# Reshaping a minibinder against the repressor YtrA

The surface in front of us is formed mainly by two helices and the loop between them. Valines, leucines and alanines make a hydrophobic patch, with arginines and acidic residues around its rim. It belongs to our target, the bacterial HTH-type transcriptional repressor YtrA.

The target sequence is: MFTVDPKSTTPVYEQLVECVLRDVSAGELAVGDRIPPVRALSAELSLAAGTVAKAYREMETRGIIETRGRKGTFIAQGRDERDDAAARAVVDYLAVVADRLHYSPQECVALVERALDRRAQG

Our starting minibinder, 76 residues long, is: SRWSRSMWFLLFYIVYGLARMEDPGASRRERVRGVRRSRRGFRRIARRNPGISRSEVRRIERLFERILEEAERADQ

Structure prediction before any mutation:
Amino acid sequence: MFTVDPKSTTPVYEQLVECVLRDVSAGELAVGDRIPPVRALSAELSLAAGTVAKAYREMETRGIIETRGRKGTFIAQGRDERDDAAARAVVDYLAVVADRLHYSPQECVALVERALDRRAQG
Amino acid sequence: SRWSRSMWFLLFYIVYGLARMEDPGASRRERVRGVRRSRRGFRRIARRNPGISRSEVRRIERLFERILEEAERADQ
Repeated sequence: MFTVDPKSTTPVYEQLVECVLRDVSAGELAVGDRIPPVRALSAELSLAAGTVAKAYREMETRGIIETRGRKGTFIAQGRDERDDAAARAVVDYLAVVADRLHYSPQECVALVERALDRRAQG
Repeated sequence: SRWSRSMWFLLFYIVYGLARMEDPGASRRERVRGVRRSRRGFRRIARRNPGISRSEVRRIERLFERILEEAERADQ
């Protein structure tokens, strides 16, 4: 799960975050999977507890993990992950609209306005 | 097709805001957060691109107000 390169210019706490993100992206970690507590991971990797705590705080702030009290720390449905998926879908949509269908930017705005008008009606 | 880079990013943020507002699996709080994030992106682009007309910026601001209102509606 965790691999740290002490010779890298990337701070160790960032490397830990990247390891989790990589494993989630690859499907090796799933939402609801438990990850080790700070103390256990610090001991396993021979890292200062403050370094591991900083990585966990960063991941929790981004919604990648969540703490469930005494039950432990778990992979969460990340707010960043959901946002990234939505962003990719929008990029694909705009590529179709702009490049294949040849809509102008103004026509795209009008499509959004019509969609909102339909929701307001009901 | 010949969208300027600035217009592409403006449309990206408008459509992204709409997508976040309409997410059927999201709570009201999550929808509002997503729309507000998208509006911040739009405002950043508008500030950095003075060639975008003030009337167009105002039109898009009103569009985000409508999107945010829809995102704030209580779930059934």

The binder lays its first helix along the patch, while its third helix meets the target from Val109 to Arg119. Each variant is built on the best design so far, the working design, and compared with it. Every structure and every change in binding here is computed rather than measured.

## p.Gly17Asp + p.Glu22Gly

The verdict on p.Gly17Asp + p.Glu22Gly is greatly reduced predicted binding. In the binder's first helix, Gly17 has no lasting target contact, and Glu22 only grazes target Arg119. The variant cannot be placed reliably, so we can only guess that a crowded aspartate or a flexible glycine unsettles the helix.

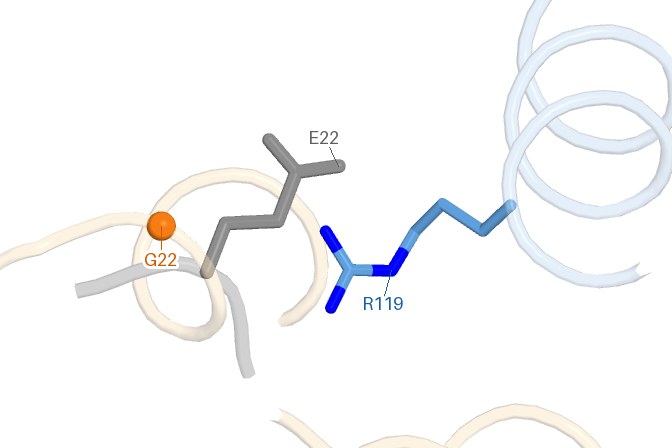
Here is p.Glu22Gly by target Arg119, with the old side chain gray, the new orange and target residues blue. The close-ups each come from a single predicted structure, whose polar contacts are dashed; the text goes by what most predictions agree on, which may be fewer bonds.

## p.Glu22Val + p.Arg33Lys

Computationally, the binder carrying p.Glu22Val + p.Arg33Lys binds comparably to the working design, which we keep. Valine brushes target Arg119 just as glutamate does, and position 33, in the second helix, has no stable target contact either way. Binder Ser1 gains a hydrogen bond to target Asp99, and binder Met21 reaches target Leu116, without evident benefit.

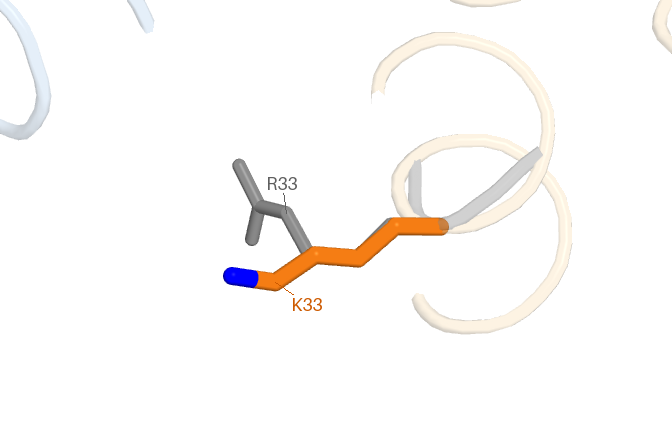
This is p.Arg33Lys, with no target residue near enough to draw.

## p.Phe12Ser

For p.Phe12Ser, the predicted effect on binding is unfavorable. This first-helix phenylalanine covers target Ala87, Val90 and Val91, and with serine no dependable binding arrangement emerges. A small polar side chain is presumably a poor cover for such a greasy surface.

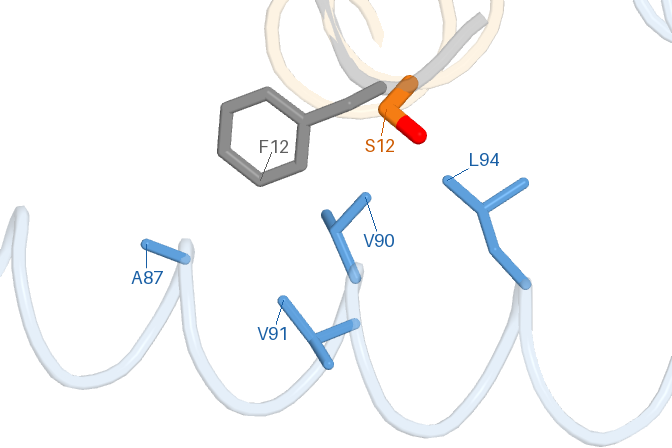
We see p.Phe12Ser facing target Ala87, Val90, Val91 and Leu94.

## p.Tyr16Leu

The verdict on p.Tyr16Leu is improved predicted binding, and it enters the working design. Tyrosine, in the first helix, rests on target Ala86, Ala87 and Val90; leucine keeps Ala86 and Val90. The binder shifts, and its Glu56 gains a hydrogen bond to target Gln106. Leucine may let the helix settle more comfortably against these small nonpolar residues.

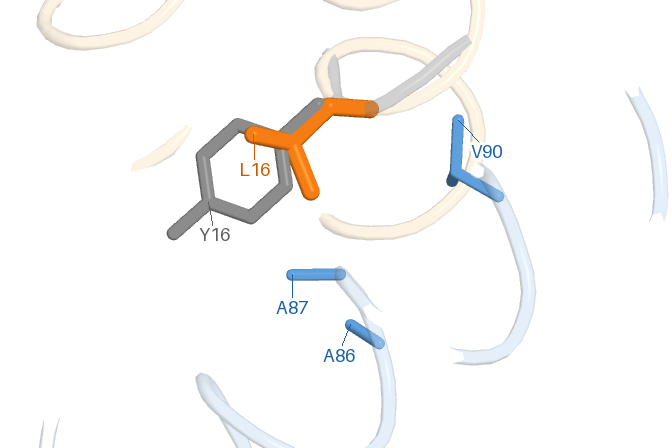
Target Ala86, Ala87 and Val90 surround p.Tyr16Leu.

## p.Met7Thr + p.Asp23Glu

Computationally, the binder carrying p.Met7Thr + p.Asp23Glu binds less well than the working design. Threonine keeps methionine's contact with target Pro105, but lengthening the loop aspartate removes its salt bridge to target Arg82. The binder moves, also losing its links to target Asp83 and Gln106. Reach may matter as much as charge, though either substitution could be responsible.

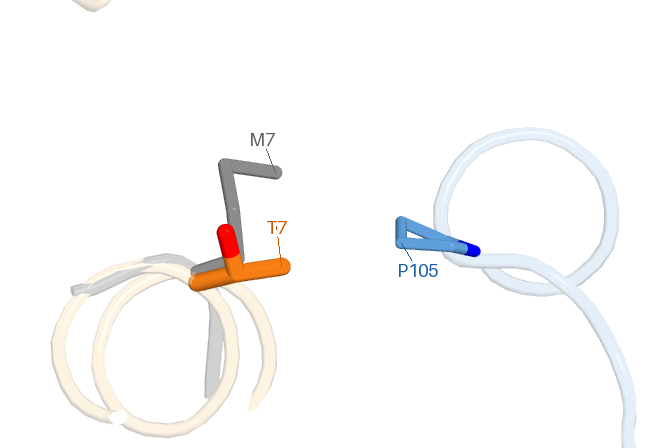
Here p.Met7Thr sits beside target Pro105.

## p.Arg59Leu

For p.Arg59Leu, the modelled effect on binding is unfavorable. This third-helix arginine does two jobs, lying against target Val109 and pairing with target Glu113. Leucine manages only the first, and the binder shifts. The missing salt bridge is the likely cost.

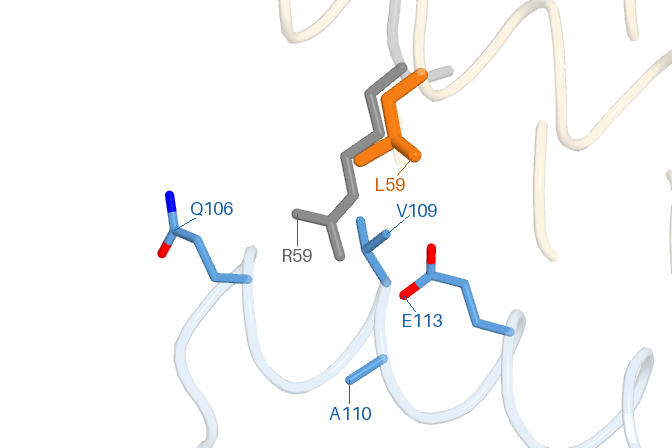
We see p.Arg59Leu among target Gln106, Val109, Ala110 and Glu113.

## p.Leu11Phe + p.Arg44Leu

The verdict on p.Leu11Phe + p.Arg44Leu is sharply reduced predicted binding. Beforehand, binder Leu11 nestles against target Cys108 and Val109, while binder Arg44 pairs with target Glu18, near the like charge of target Arg22. Afterward, the complex is too uncertain to read. An oversized ring or a lost salt bridge could each contribute.

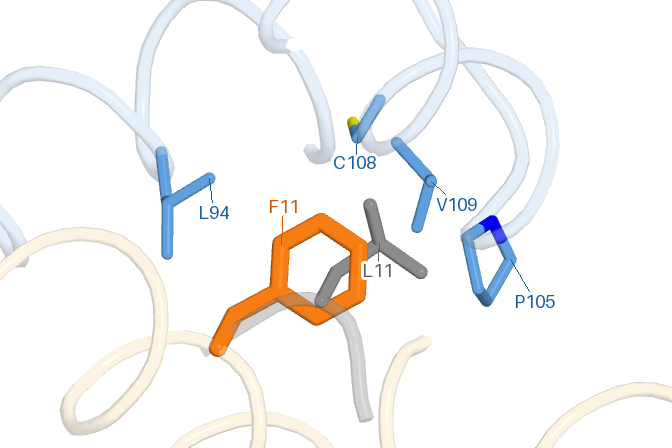
This is p.Leu11Phe with target Leu94, Pro105, Cys108 and Val109.

## p.Ala26Ser

Computationally, the binder carrying p.Ala26Ser binds far less well than the working design. This loop alanine only skims target Arg82, yet with one added hydroxyl the binder has no convincing placement. The contacts do not explain so large an effect.

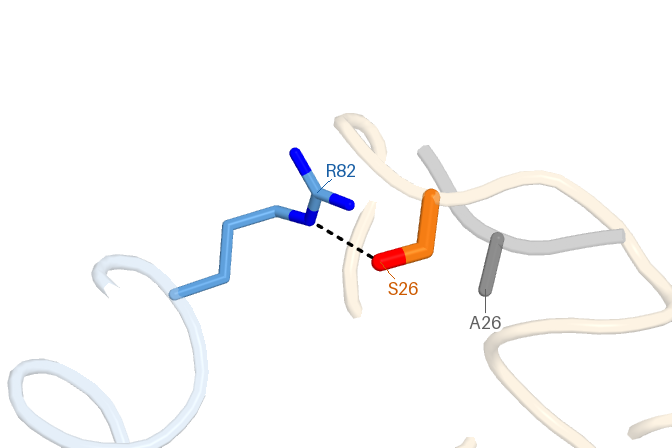
Target Arg82 appears beside p.Ala26Ser.

## p.Glu56Ala + p.Glu70Arg

For p.Glu56Ala + p.Glu70Arg, the predicted effect is favorable, and we carry both third-helix substitutions forward. Alanine gives up the hydrogen bond to target Gln106. Arginine trades a salt bridge with target Arg119 for packing against target Leu116 and Ala120, plus a hydrogen bond to the Leu116 backbone. Binder Ile60 also meets target Val109. Added packing may outweigh the lost polar contacts, but we cannot credit either substitution alone.

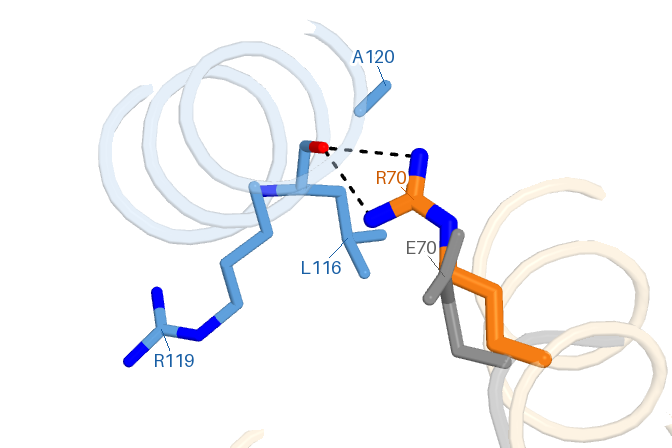
Here p.Glu70Arg faces target Leu116, Arg119 and Ala120.

## p.Arg5Ser + p.Glu22Gly

The verdict on p.Arg5Ser + p.Glu22Gly is much weaker predicted binding. Binder Arg5 scarcely reaches target Thr3, but binder Glu22 now forms a salt bridge with target Arg119. Neither replacement holds a contact, and the binder shifts. Since valine is tolerated at position 22 in an earlier variant, glycine's poor helix propensity may matter more than the charge, although glycine is never tested alone.

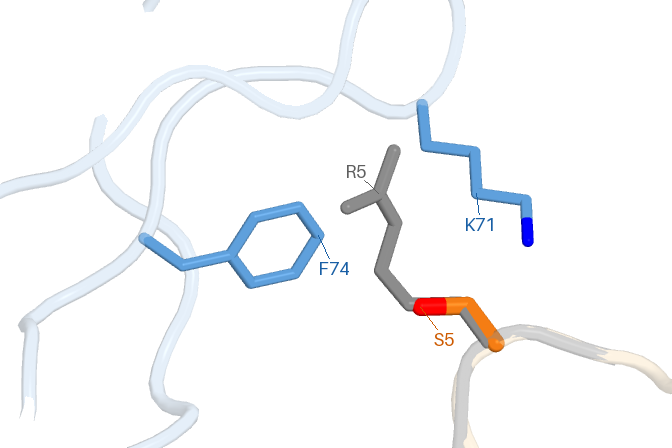
We see p.Arg5Ser with target Lys71 and Phe74.

## p.Phe9Trp + p.Ile14Trp

Computationally, the binder carrying p.Phe9Trp + p.Ile14Trp binds far more poorly than the working design. In the first helix, Phe9 leans on target Glu18, and Ile14 lightly touches target Val112. With two tryptophans there is no trustworthy complex, perhaps because one or both rings are too bulky.

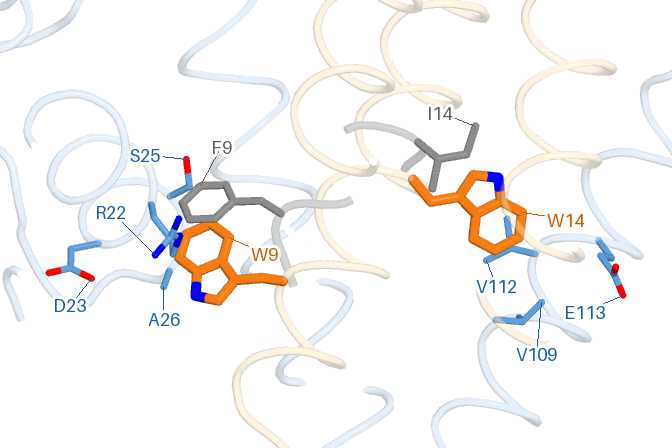
Here are p.Phe9Trp + p.Ile14Trp, with target residues including Arg22, Val109, Val112 and Glu113.

## p.Ile14Leu + p.Arg70Glu

For p.Ile14Leu + p.Arg70Glu, the computed effect is favorable, and both enter the working design. Leucine turns that light touch on target Val112 into real packing, while the restored glutamate exchanges arginine's contacts for the salt bridge to target Arg119. Binder Leu18 and Met21 also settle on target Val112 and Arg119, respectively. Notice that position 70 changes in opposite directions in two improved variants, so the partner substitutions may be doing the work.

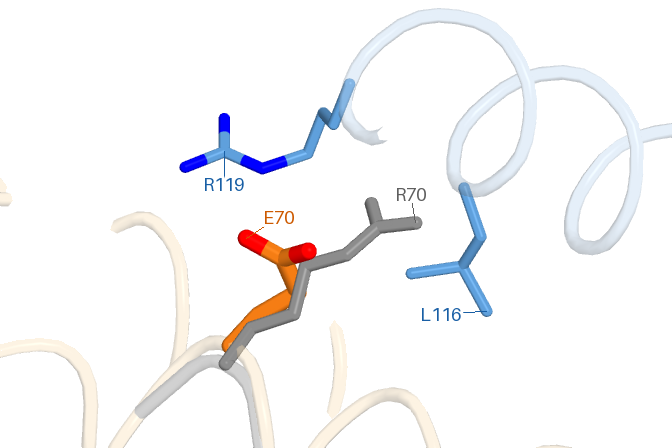
Target Leu116 and Arg119 flank p.Arg70Glu.

## p.Leu16Trp

The verdict on p.Leu16Trp is essentially unchanged predicted binding, so leucine stays. Tryptophan keeps target Ala86 and Val90 and spreads onto Asp83 and Ala87. Elsewhere, binder Ser1 loses its hydrogen bond to target Asp99, while binder Arg37 escapes the like charge of target Arg79. Gains and losses may cancel.

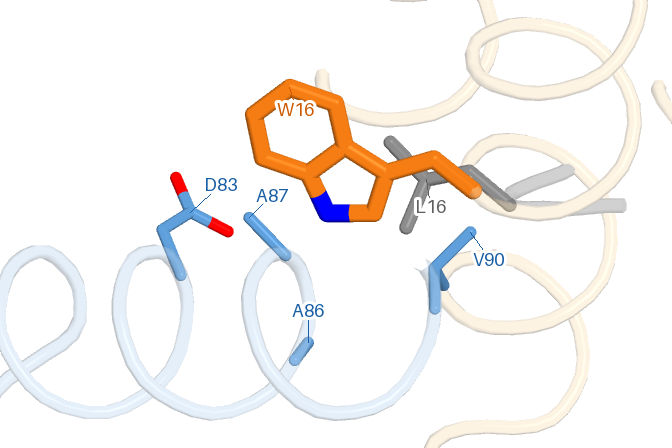
This is p.Leu16Trp over target Asp83, Ala86, Ala87 and Val90.

## p.Trp3Arg + p.Ala19Leu

Computationally, the binder carrying p.Trp3Arg + p.Ala19Leu binds much less well than the working design. Trp3, in the binder's opening loop, sits among target Leu94, Ala98, Ser104, Pro105 and Cys108 and hydrogen-bonds to the Tyr103 backbone. Arginine keeps none of this. Binder Trp8 moves toward the vacancy, abandoning target Val91. The new Leu19 does reach target Ala86, but that seems small compensation.

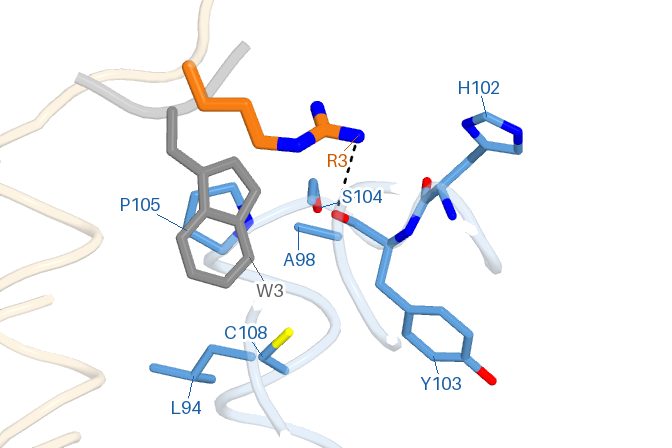
We see p.Trp3Arg with target residues including Leu94, Ala98, Tyr103 and Pro105.

## p.Phe12Leu + p.Arg37Glu

For p.Phe12Leu + p.Arg37Glu, the predicted effect is strongly unfavorable. Leucine retains target Val90 and Leu94 but loses Ala87 and Val91. In the second helix, glutamate replaces a salt bridge to target Asp83 with two neighboring negative charges. Thinner packing and repulsion plausibly both hurt.

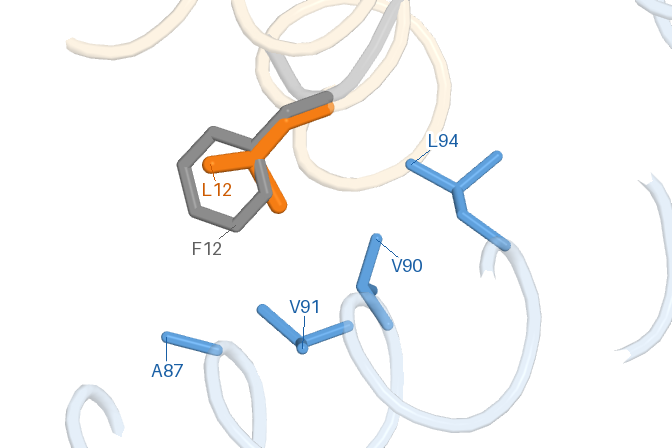
Here p.Phe12Leu faces target Ala87, Val90, Val91 and Leu94.

## p.Trp8Thr + p.Arg37Ser

The verdict on p.Trp8Thr + p.Arg37Ser is reduced predicted binding. The first-helix tryptophan covers target Val91 and Leu94, whereas threonine hardly reaches Leu94. Serine drops the salt bridge to target Asp83. Both replacements look too short, though we cannot separate their effects.

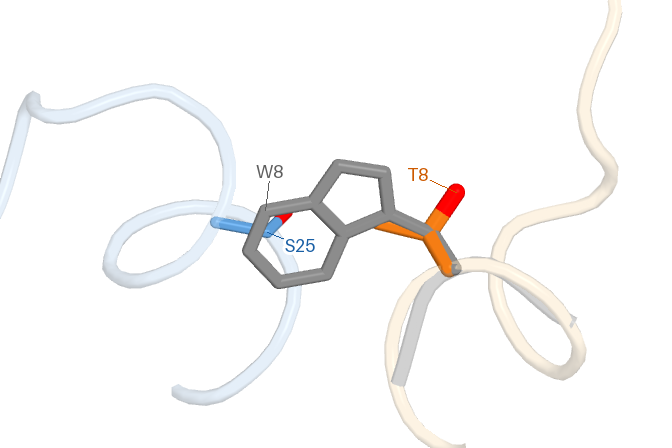
Target Ser25 is drawn with p.Trp8Thr.

## p.Leu16Ile

Computationally, the binder carrying p.Leu16Ile binds less favorably than the working design. Isoleucine keeps target Ala86 and Val90 and even adds Ala87, so the contacts offer no explanation. Unlike leucine, tryptophan or tyrosine, it branches right beside the backbone, which may suit the helix poorly.

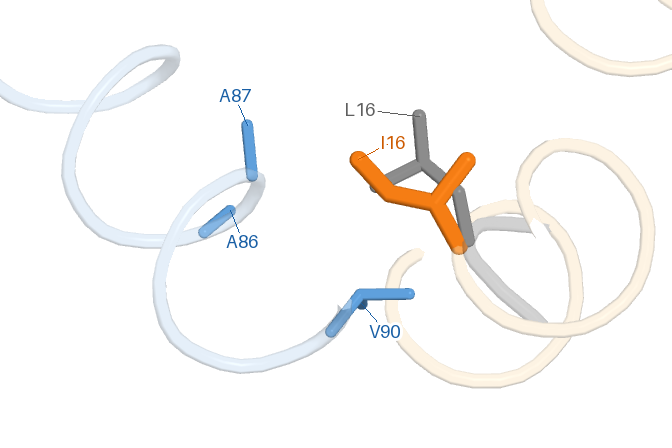
This is p.Leu16Ile against target Ala86, Ala87 and Val90.

## p.Trp3Ser + p.Ala26Lys

For p.Trp3Ser + p.Ala26Lys, the modelled effect is very unfavorable. Serine vacates the site between target Leu94 and Pro105, and lysine loses alanine's faint contact with target Arg82. The binder shifts, its Trp8 again leaving target Val91 and its Leu18 leaving target Val112. Losing Trp3 is a likely cause, but remember that position 26 is sensitive on its own.

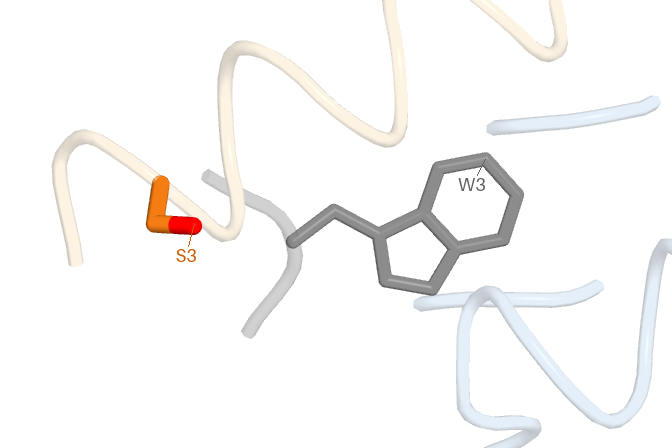
Here is p.Trp3Ser, with no target residue within drawing distance.

## The design with p.Ile14Leu + p.Tyr16Leu + p.Glu56Ala

Our best design overall carries these three substitutions, with position 70 back at glutamate. Its predicted binding is far better than that of the start, and its interface is modelled with confidence.

Its sequence is: SRWSRSMWFLLFYLVLGLARMEDPGASRRERVRGVRRSRRGFRRIARRNPGISRSAVRRIERLFERILEEAERADQ

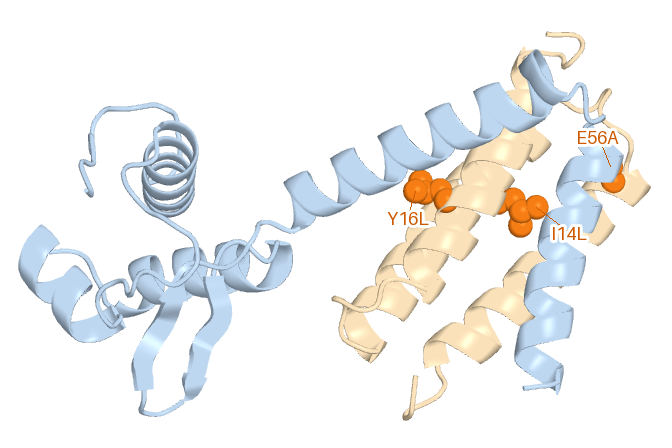
The whole complex shows the target in pale blue, the binder in pale orange and side chains that differ from the start as orange spheres.

So what does YtrA want from a binder? The predictions favor a hydrophobic center, with aromatic rings at binder positions 3, 8 and 12, of which only Phe12 is tested alone. Leucines at 11 and 14 cover the target from Pro105 to Val112. At binder position 16, leucine or tryptophan fares better than tyrosine or isoleucine, so size alone is no guide.

Around the rim, the predictions favor complementary charges: binder Arg20 and Arg37 for target Asp83, binder Asp23 for target Arg82, binder Arg59 and Arg66 for target Glu113 and Asp117, and binder Glu22 and Glu70 for target Arg119.

They disfavor serine at binder positions 12 and 26, and leucine at 59. Less certainly, because the substitutions come in pairs, they advise against shrinking the tryptophans, placing an acid beside target Asp83, putting glycine at binder position 22, or crowding binder positions 9, 11 and 14 with larger side chains.